# A nanobody on the strands of a Bacillaceae aldolase

The surface this nanobody covers is mostly beta strand, with a short loop and part of a helix at its borders. It belongs to an aldolase from Bacillaceae, possibly a single domain of it. All structures and binding effects here are computed, and none has been tested experimentally.

Target sequence: MLVTKVTVKLHRGLQARNTALFVDKACSFTSDVILSKSGISSDGKKLMRVMDLNVKDGDEIMLMVNGCDEHVTFDTLKSFLLDE

Starting nanobody: EVQLVESGGGLVQAGGSLRLFCAASGFTVSDYNMAWLRQAPGKRREWVAMIDTDGIIFYADSVKDRFTISRDNAKNTVSLQMNSLKPEDTAIYFCAATRPRHTFTVDNADHWGQGTQVTVSS

Folding the sequences together gives this model.
Amino acid sequence: MLVTKVTVKLHRGLQARNTALFVDKACSFTSDVILSKSGISSDGKKLMRVMDLNVKDGDEIMLMVNGCDEHVTFDTLKSFLLDE
Amino acid sequence: EVQLVESGGGLVQAGGSLRLFCAASGFTVSDYNMAWLRQAPGKRREWVAMIDTDGIIFYADSVKDRFTISRDNAKNTVSLQMNSLKPEDTAIYFCAATRPRHTFTVDNADHWGQGTQVTVSS
């Protein structure tokens, strides 16, 4: 399991298209993905759950990744959230 | 000086219960992501439970519904209630703490306790 707080650097945050792209990336890996914002957590592989977090550019969120491919999953999703 | 000190380990029969405590000094537990990890003989260290600064809790699948992590801000401690213990829970249990912006892994934390032995006999 890898855990860190990330300051999101996506111009439009995790809105419709960015949420779909994030969820597609998360689903390409076997590791579990959890996002949380302000004490509310969501499964990072569930489009509607991630949409409901209402993650905006500049928001601080927790990224947690757990599984056999957790390192590549974590690096990929963290880089996406940082627009890298 | 920053310290994490674990206590409450010991020998218990299968099906029994133990409560572990982690006392922190030199920092405030509510400002850190706090976790319990364990290492069985001949195995890699693994996650047991974590509580983040916002109170979000994670459990490893192997301990879910049997173990409960708690944080006591007044005593500056984190505890692990372990119920329905199995022989496979036998390990050294470590308390660990990491600042939220640092990456927390089984091998990377800002502070580590010395560990407390838990032995579950069949």

Numbering is sequential along each chain, without an antibody scheme. Every mutation is in the binder, and each candidate is compared with the working design, the best so far.

## The binding loops over the strands

What does P to L at position 100 do to binding?

Prediction: It weakens binding greatly. This CDR3 proline rests against target K5, and their backbones share a hydrogen bond. Leucine gives no reliable pose, suggesting that the rigid ring helps shape the loop.

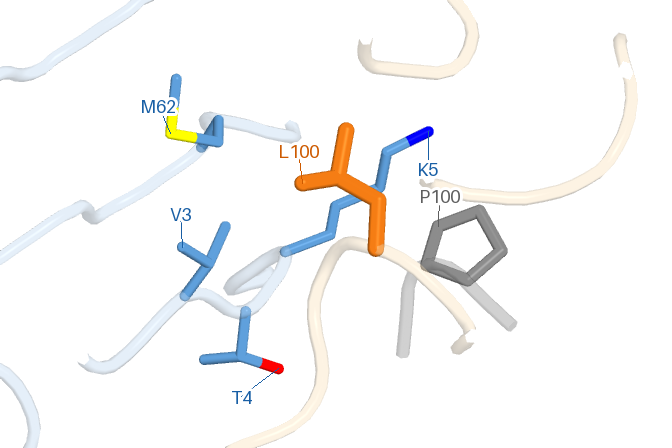
P to L at position 100, overlaid on the earlier pose, with the old side chain gray, the new orange, and target V3, T4, K5 and M62 blue. These views use one predicted model apiece and draw its polar contacts as dashes; the discussion ignores those that don't recur across predictions.

Is it true that N to D at position 33 leaves binding unaffected?

Prediction: No, binding drops sharply. In CDR1, N33 only grazes target V3, yet with aspartate the binder's placement becomes uncertain. A charge may be costly beside this nonpolar surface.

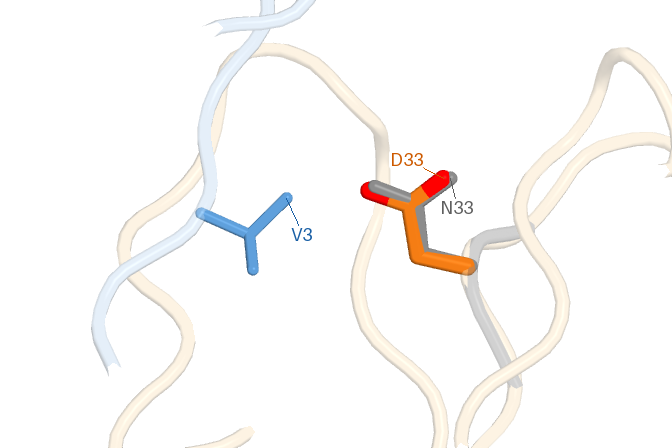
N to D at position 33 near target V3, overlaid on the earlier pose.

Can a candidate with P to T at position 100 out-bind the working design?

Prediction: No, it falls far short. No convincing complex emerges. Like leucine, threonine lacks the ring that may hold the backbone against target K5.

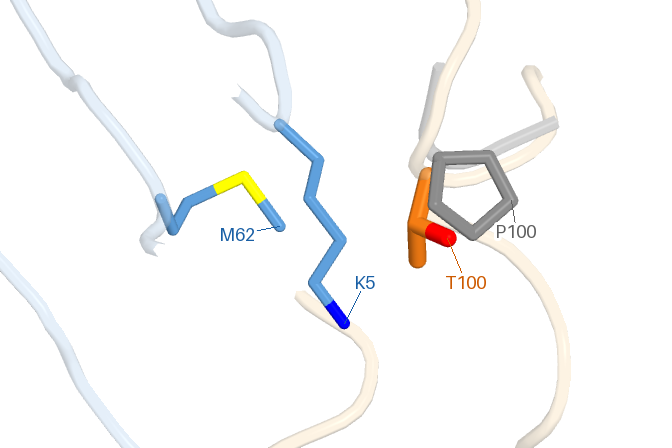
P to T at position 100, with target K5 and M62.

After D to L at position 54, how well does the nanobody bind?

Prediction: Probably much less well. D54 in CDR2 lies against target G39, and the candidate has no dependable pose. The exposed backbone of a glycine loop may prefer a polar neighbor.

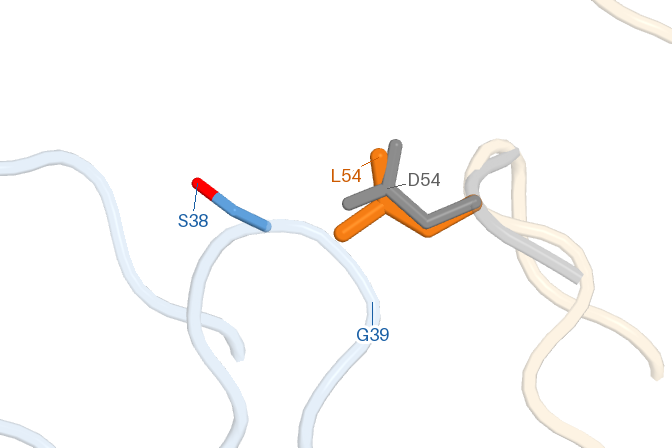
D to L at position 54 near target S38 and G39, overlaid on the earlier pose.

Is M to V at position 50, with R to T at position 101, an improvement?

Prediction: No, a large step backward. Binder M50 covers target V3, while R101 hydrogen-bonds to target T4 and T7 and forms a salt bridge with E60. The shorter replacements may not reach their partners, but the pose is uncertain and neither can be blamed alone.

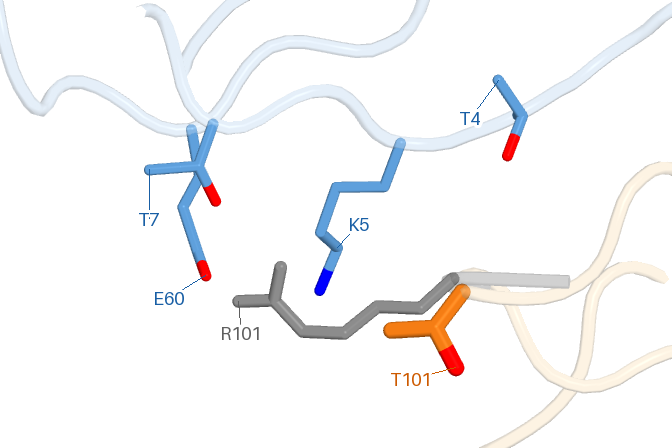
R to T at position 101, with target T4, K5, T7 and E60.

## Along the target's first strand

Should T to S at position 105 be avoided?

Prediction: No, it boosts binding. Threonine in CDR3 presses on target L2, whereas serine, a methyl group smaller, just brushes M1 and L2. Lighter contact does not itself explain the gain. S105 enters the working design.

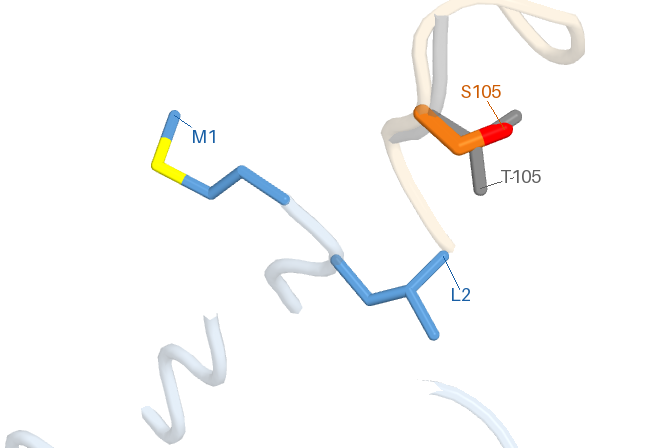
T to S at position 105, with target M1 and L2.

With S105 in place, what does P to L at position 100 do?

Prediction: It again weakens binding greatly. Leucine keeps the backbone bond with target K5, but loses proline's packing there and a backbone bond to target T4. A new salt bridge from binder D54 to K5 apparently cannot compensate.

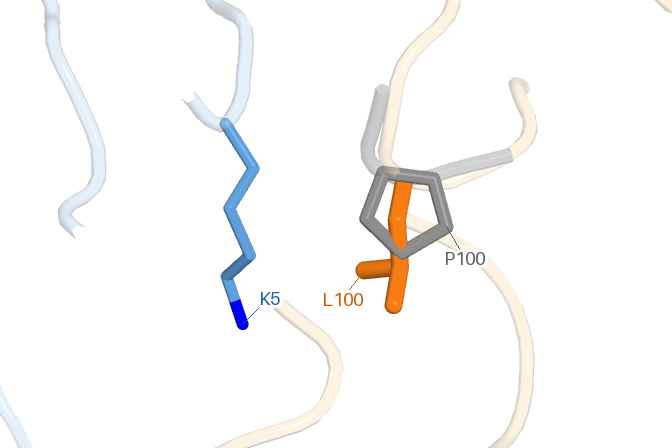
P to L at position 100, with target K5.

Is binding unaffected by P to Q at position 100 plus S to I at position 105?

Prediction: No, binding drops. I105 settles against target L2, but Q100 scarcely reaches target K5 and loses proline's backbone bonds. The binder shifts, gaining packing on target N66 and S36 while its M50 leaves V3 and its D52 leaves M62. Binder D61 also nears the like-charged target D32, which may add to the cost.

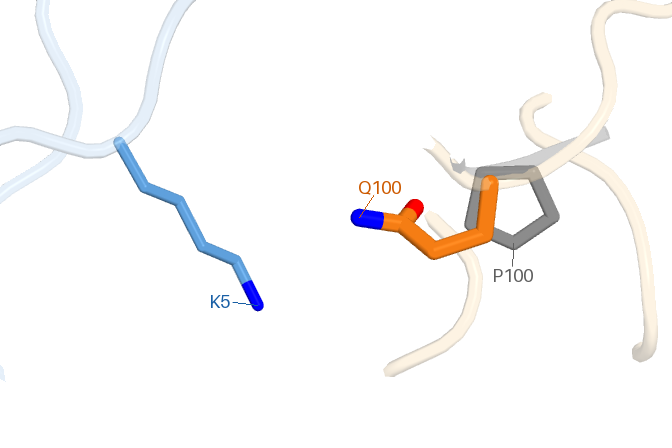
P to Q at position 100 near target K5, with the old binder overlaid on the new pose.

Can a candidate with M to V at position 50 and F to R at position 104 out-bind the working design?

Prediction: No, it falls far short. Both original residues engage target V3, M50 by packing and F104 by backbone pairing. No trustworthy pose remains, perhaps because the pair trades nonpolar bulk for charge.

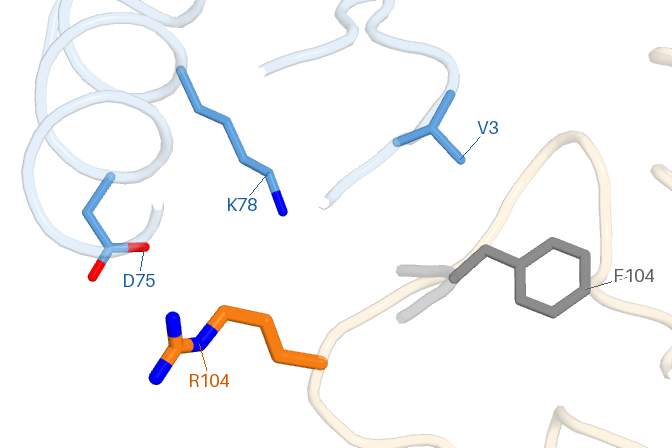
F to R at position 104 near target V3, D75 and K78, overlaid on the earlier pose.

## The CDR2 and CDR3 contacts

After D to L at position 52 and I to V at position 56, how well does the nanobody bind?

Prediction: Probably better than before. L52 keeps aspartate's contact with target M62 and adds V3, a plausible hydrophobic match. V56 still meets target G39, and binder D54 gains hydrogen bonds to target S36 and the G39 backbone. Both mutations carry forward, their separate contributions unknown.

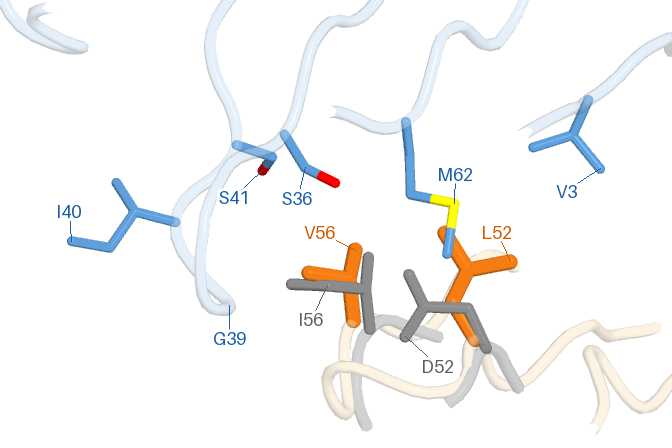
D to L at position 52 and I to V at position 56, with target V3, S36, G39 and M62.

Would you call T to N at position 103, with S to L at position 105, an improvement?

Prediction: No, a major step backward. T103 leans on F74 of the target helix, and S105 skims the target's first residues. The candidate cannot be placed reliably; poorer packing or crowding could be responsible.

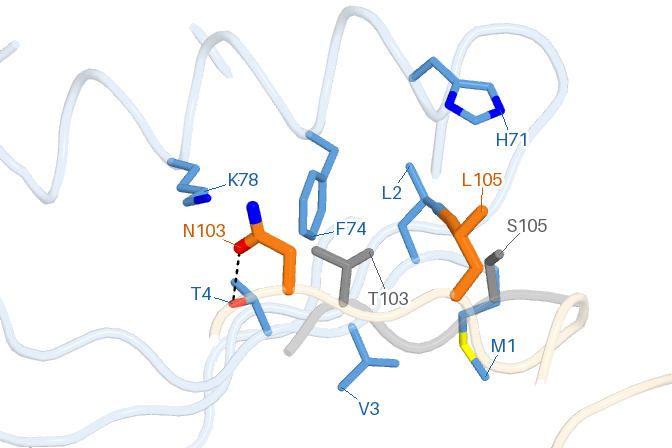
T to N at position 103 and S to L at position 105, with target M1, L2 and F74.

Should F to I at position 104 be avoided?

Prediction: Yes, binding drops steeply. Both residues touch target V3 and pair with its backbone, so the contacts leave this loss unexplained.

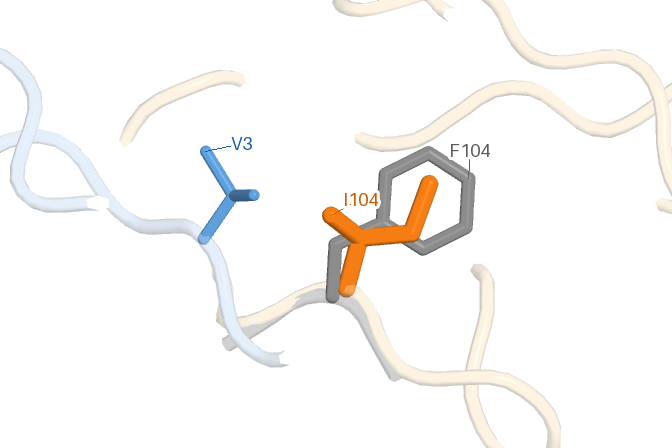
F to I at position 104, with target V3.

What does D to F at position 54 do to binding?

Prediction: It weakens binding severely. Phenylalanine still lies against target G39, but the hydrogen bonds to S36 and the G39 backbone vanish. Packing seems a poor substitute for aspartate's acceptor oxygens.

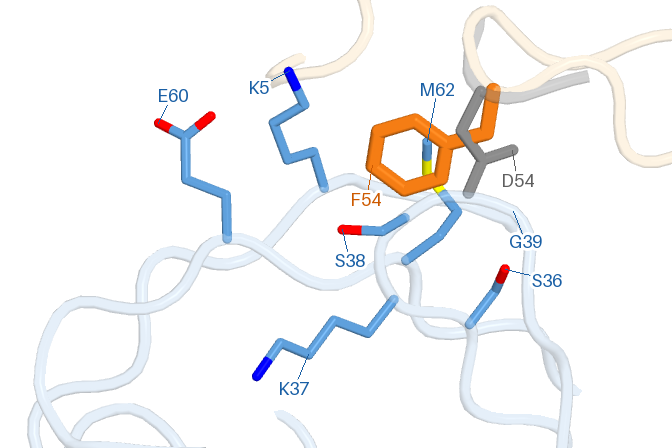
D to F at position 54, with target K5, S36, S38 and G39.

Is it true that F to I at position 104, with S to A at position 105, leaves binding unchanged?

Prediction: No, binding falls sharply. The old contacts with target M1, L2 and V3 give way to an uncertain pose. Isoleucine already fares badly alone, so we learn little about alanine.

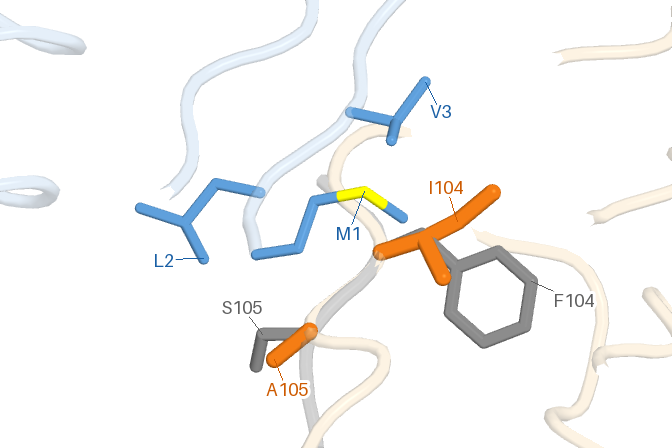
F to I at position 104 and S to A at position 105, with target M1, L2 and V3.

Can P to Q at position 100, with R to K at position 101, beat the working design?

Prediction: No, it falls short. Q100 only grazes target K5. Lysine keeps the positive charge but holds none of arginine's contacts, including the salt bridge to target E60. In the shifted pose, binder H102 gains hydrogen bonds to K5, while D54 loses its own to target S36 and G39.

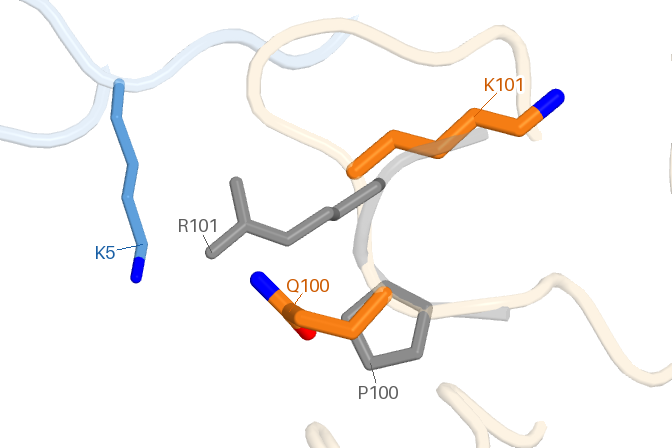
P to Q at position 100 and R to K at position 101 near target K5, with the old binder overlaid on the new pose.

After D to T at position 54, how well does the nanobody bind?

Prediction: Probably less well. Threonine hardly reaches target G39 and loses aspartate's hydrogen bonds, although binder P100 gains contact with target M62. Polarity alone seems insufficient here; reach or charge may matter too.

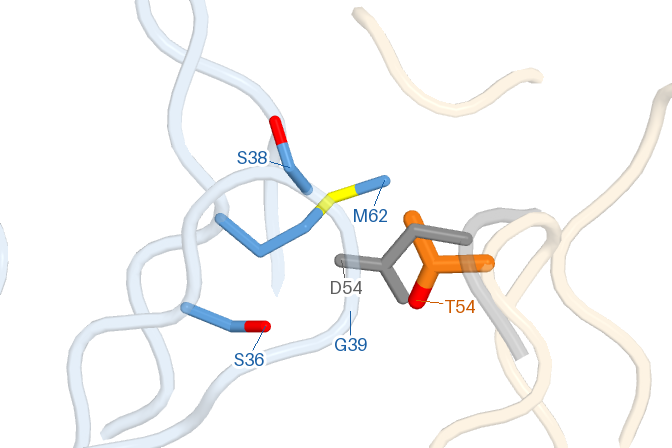
D to T at position 54, with target S36, S38, G39 and M62.

## Around the target's methionines

Is N to K at position 33, with S to V at position 105, an improvement?

Prediction: No, a long step backward. The original residues make only light contact, N33 with target M62 and S105 with target M1 and L2. No credible pose results, possibly because of added charge or bulk.

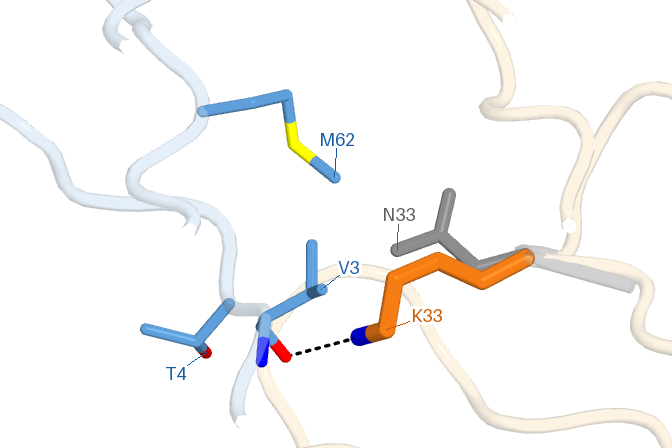
N to K at position 33, with target V3, T4 and M62.

Should we avoid N to Y at position 33 combined with L to W at position 52?

Prediction: Yes, binding drops. Y33 spreads over target V3, T4 and M62 and hydrogen-bonds to the K5 backbone. W52 adds target S36 and M64 to leucine's contacts. Yet binder R101 loses its backbone bond to target T4, so the large rings may unsettle CDR3.

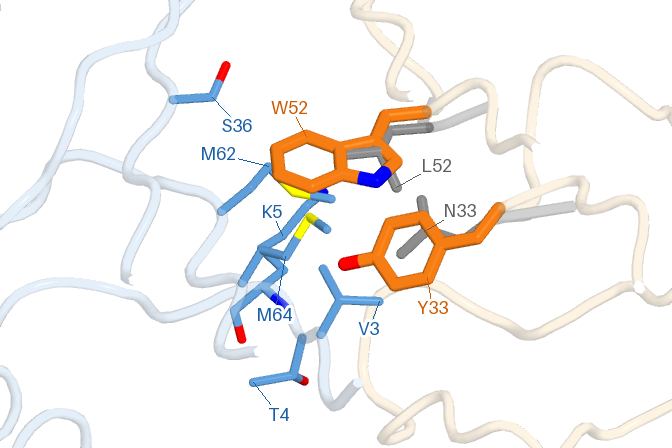
N to Y at position 33 and L to W at position 52, with target V3, K5, M62 and M64.

What does F to V at position 58 do to binding?

Prediction: It strengthens binding greatly. Phenylalanine in CDR2 presses against target I34 and M64, which valine merely brushes. Meanwhile, the binder's framework W47 gains packing and a hydrogen bond with target N66, and L52 reaches target M64. Removing the ring may let these neighbors sit closer. V58 is kept.

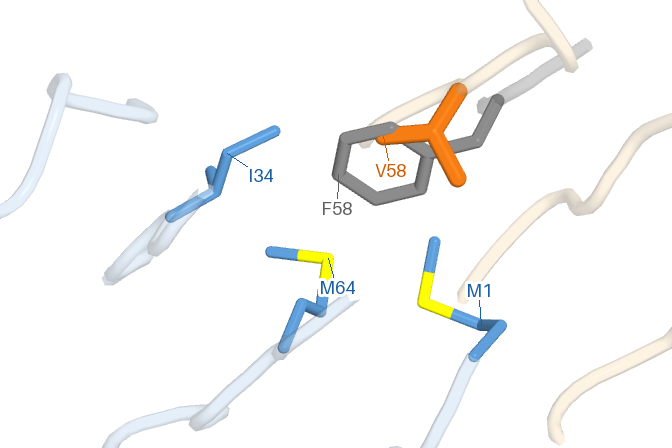
F to V at position 58, with target M1, I34 and M64.

## The whole interface

The best design overall carries L52, V56, V58 and S105. It is predicted to bind far better than the start, with a confidently modeled interface.

Final nanobody: EVQLVESGGGLVQAGGSLRLFCAASGFTVSDYNMAWLRQAPGKRREWVAMILTDGVIVYADSVKDRFTISRDNAKNTVSLQMNSLKPEDTAIYFCAATRPRHTFSVDNADHWGQGTQVTVSS

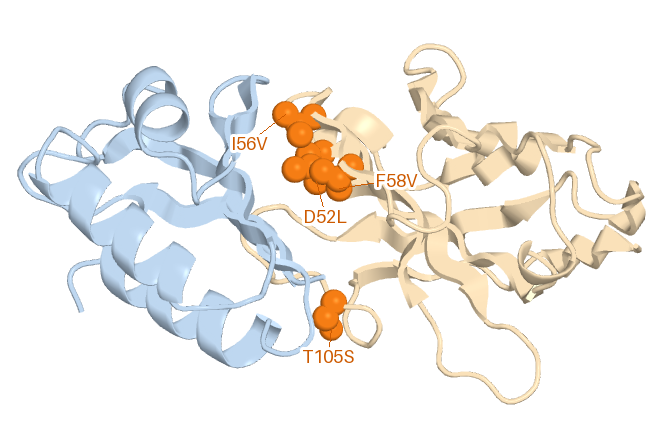
The final complex, with the target pale blue, the binder pale orange, and side chains that differ from the start as orange spheres.

The predictions favor a CDR3 whose backbone hydrogen-bonds along target V3 to K5, with proline at 100 and phenylalanine at 104. Serine is preferred to threonine at 105. Keeping binder M50 on target V3, T103 on target F74 and arginine at 101 looks prudent, though each changes only in paired mutations.

Across the strands, they favor a medium-sized hydrophobic residue at 52 against target V3, M62 and M64, together with valine at 56. A small valine at 58 appears to leave room for binder W47 at target N66, and aspartate at 54 supplies hydrogen bonds to target S36 and G39. They disfavor charge at 33, nonpolar replacements at 54, loss of the proline, and paired large rings at 33 and 52, even though those rings touch more of the target.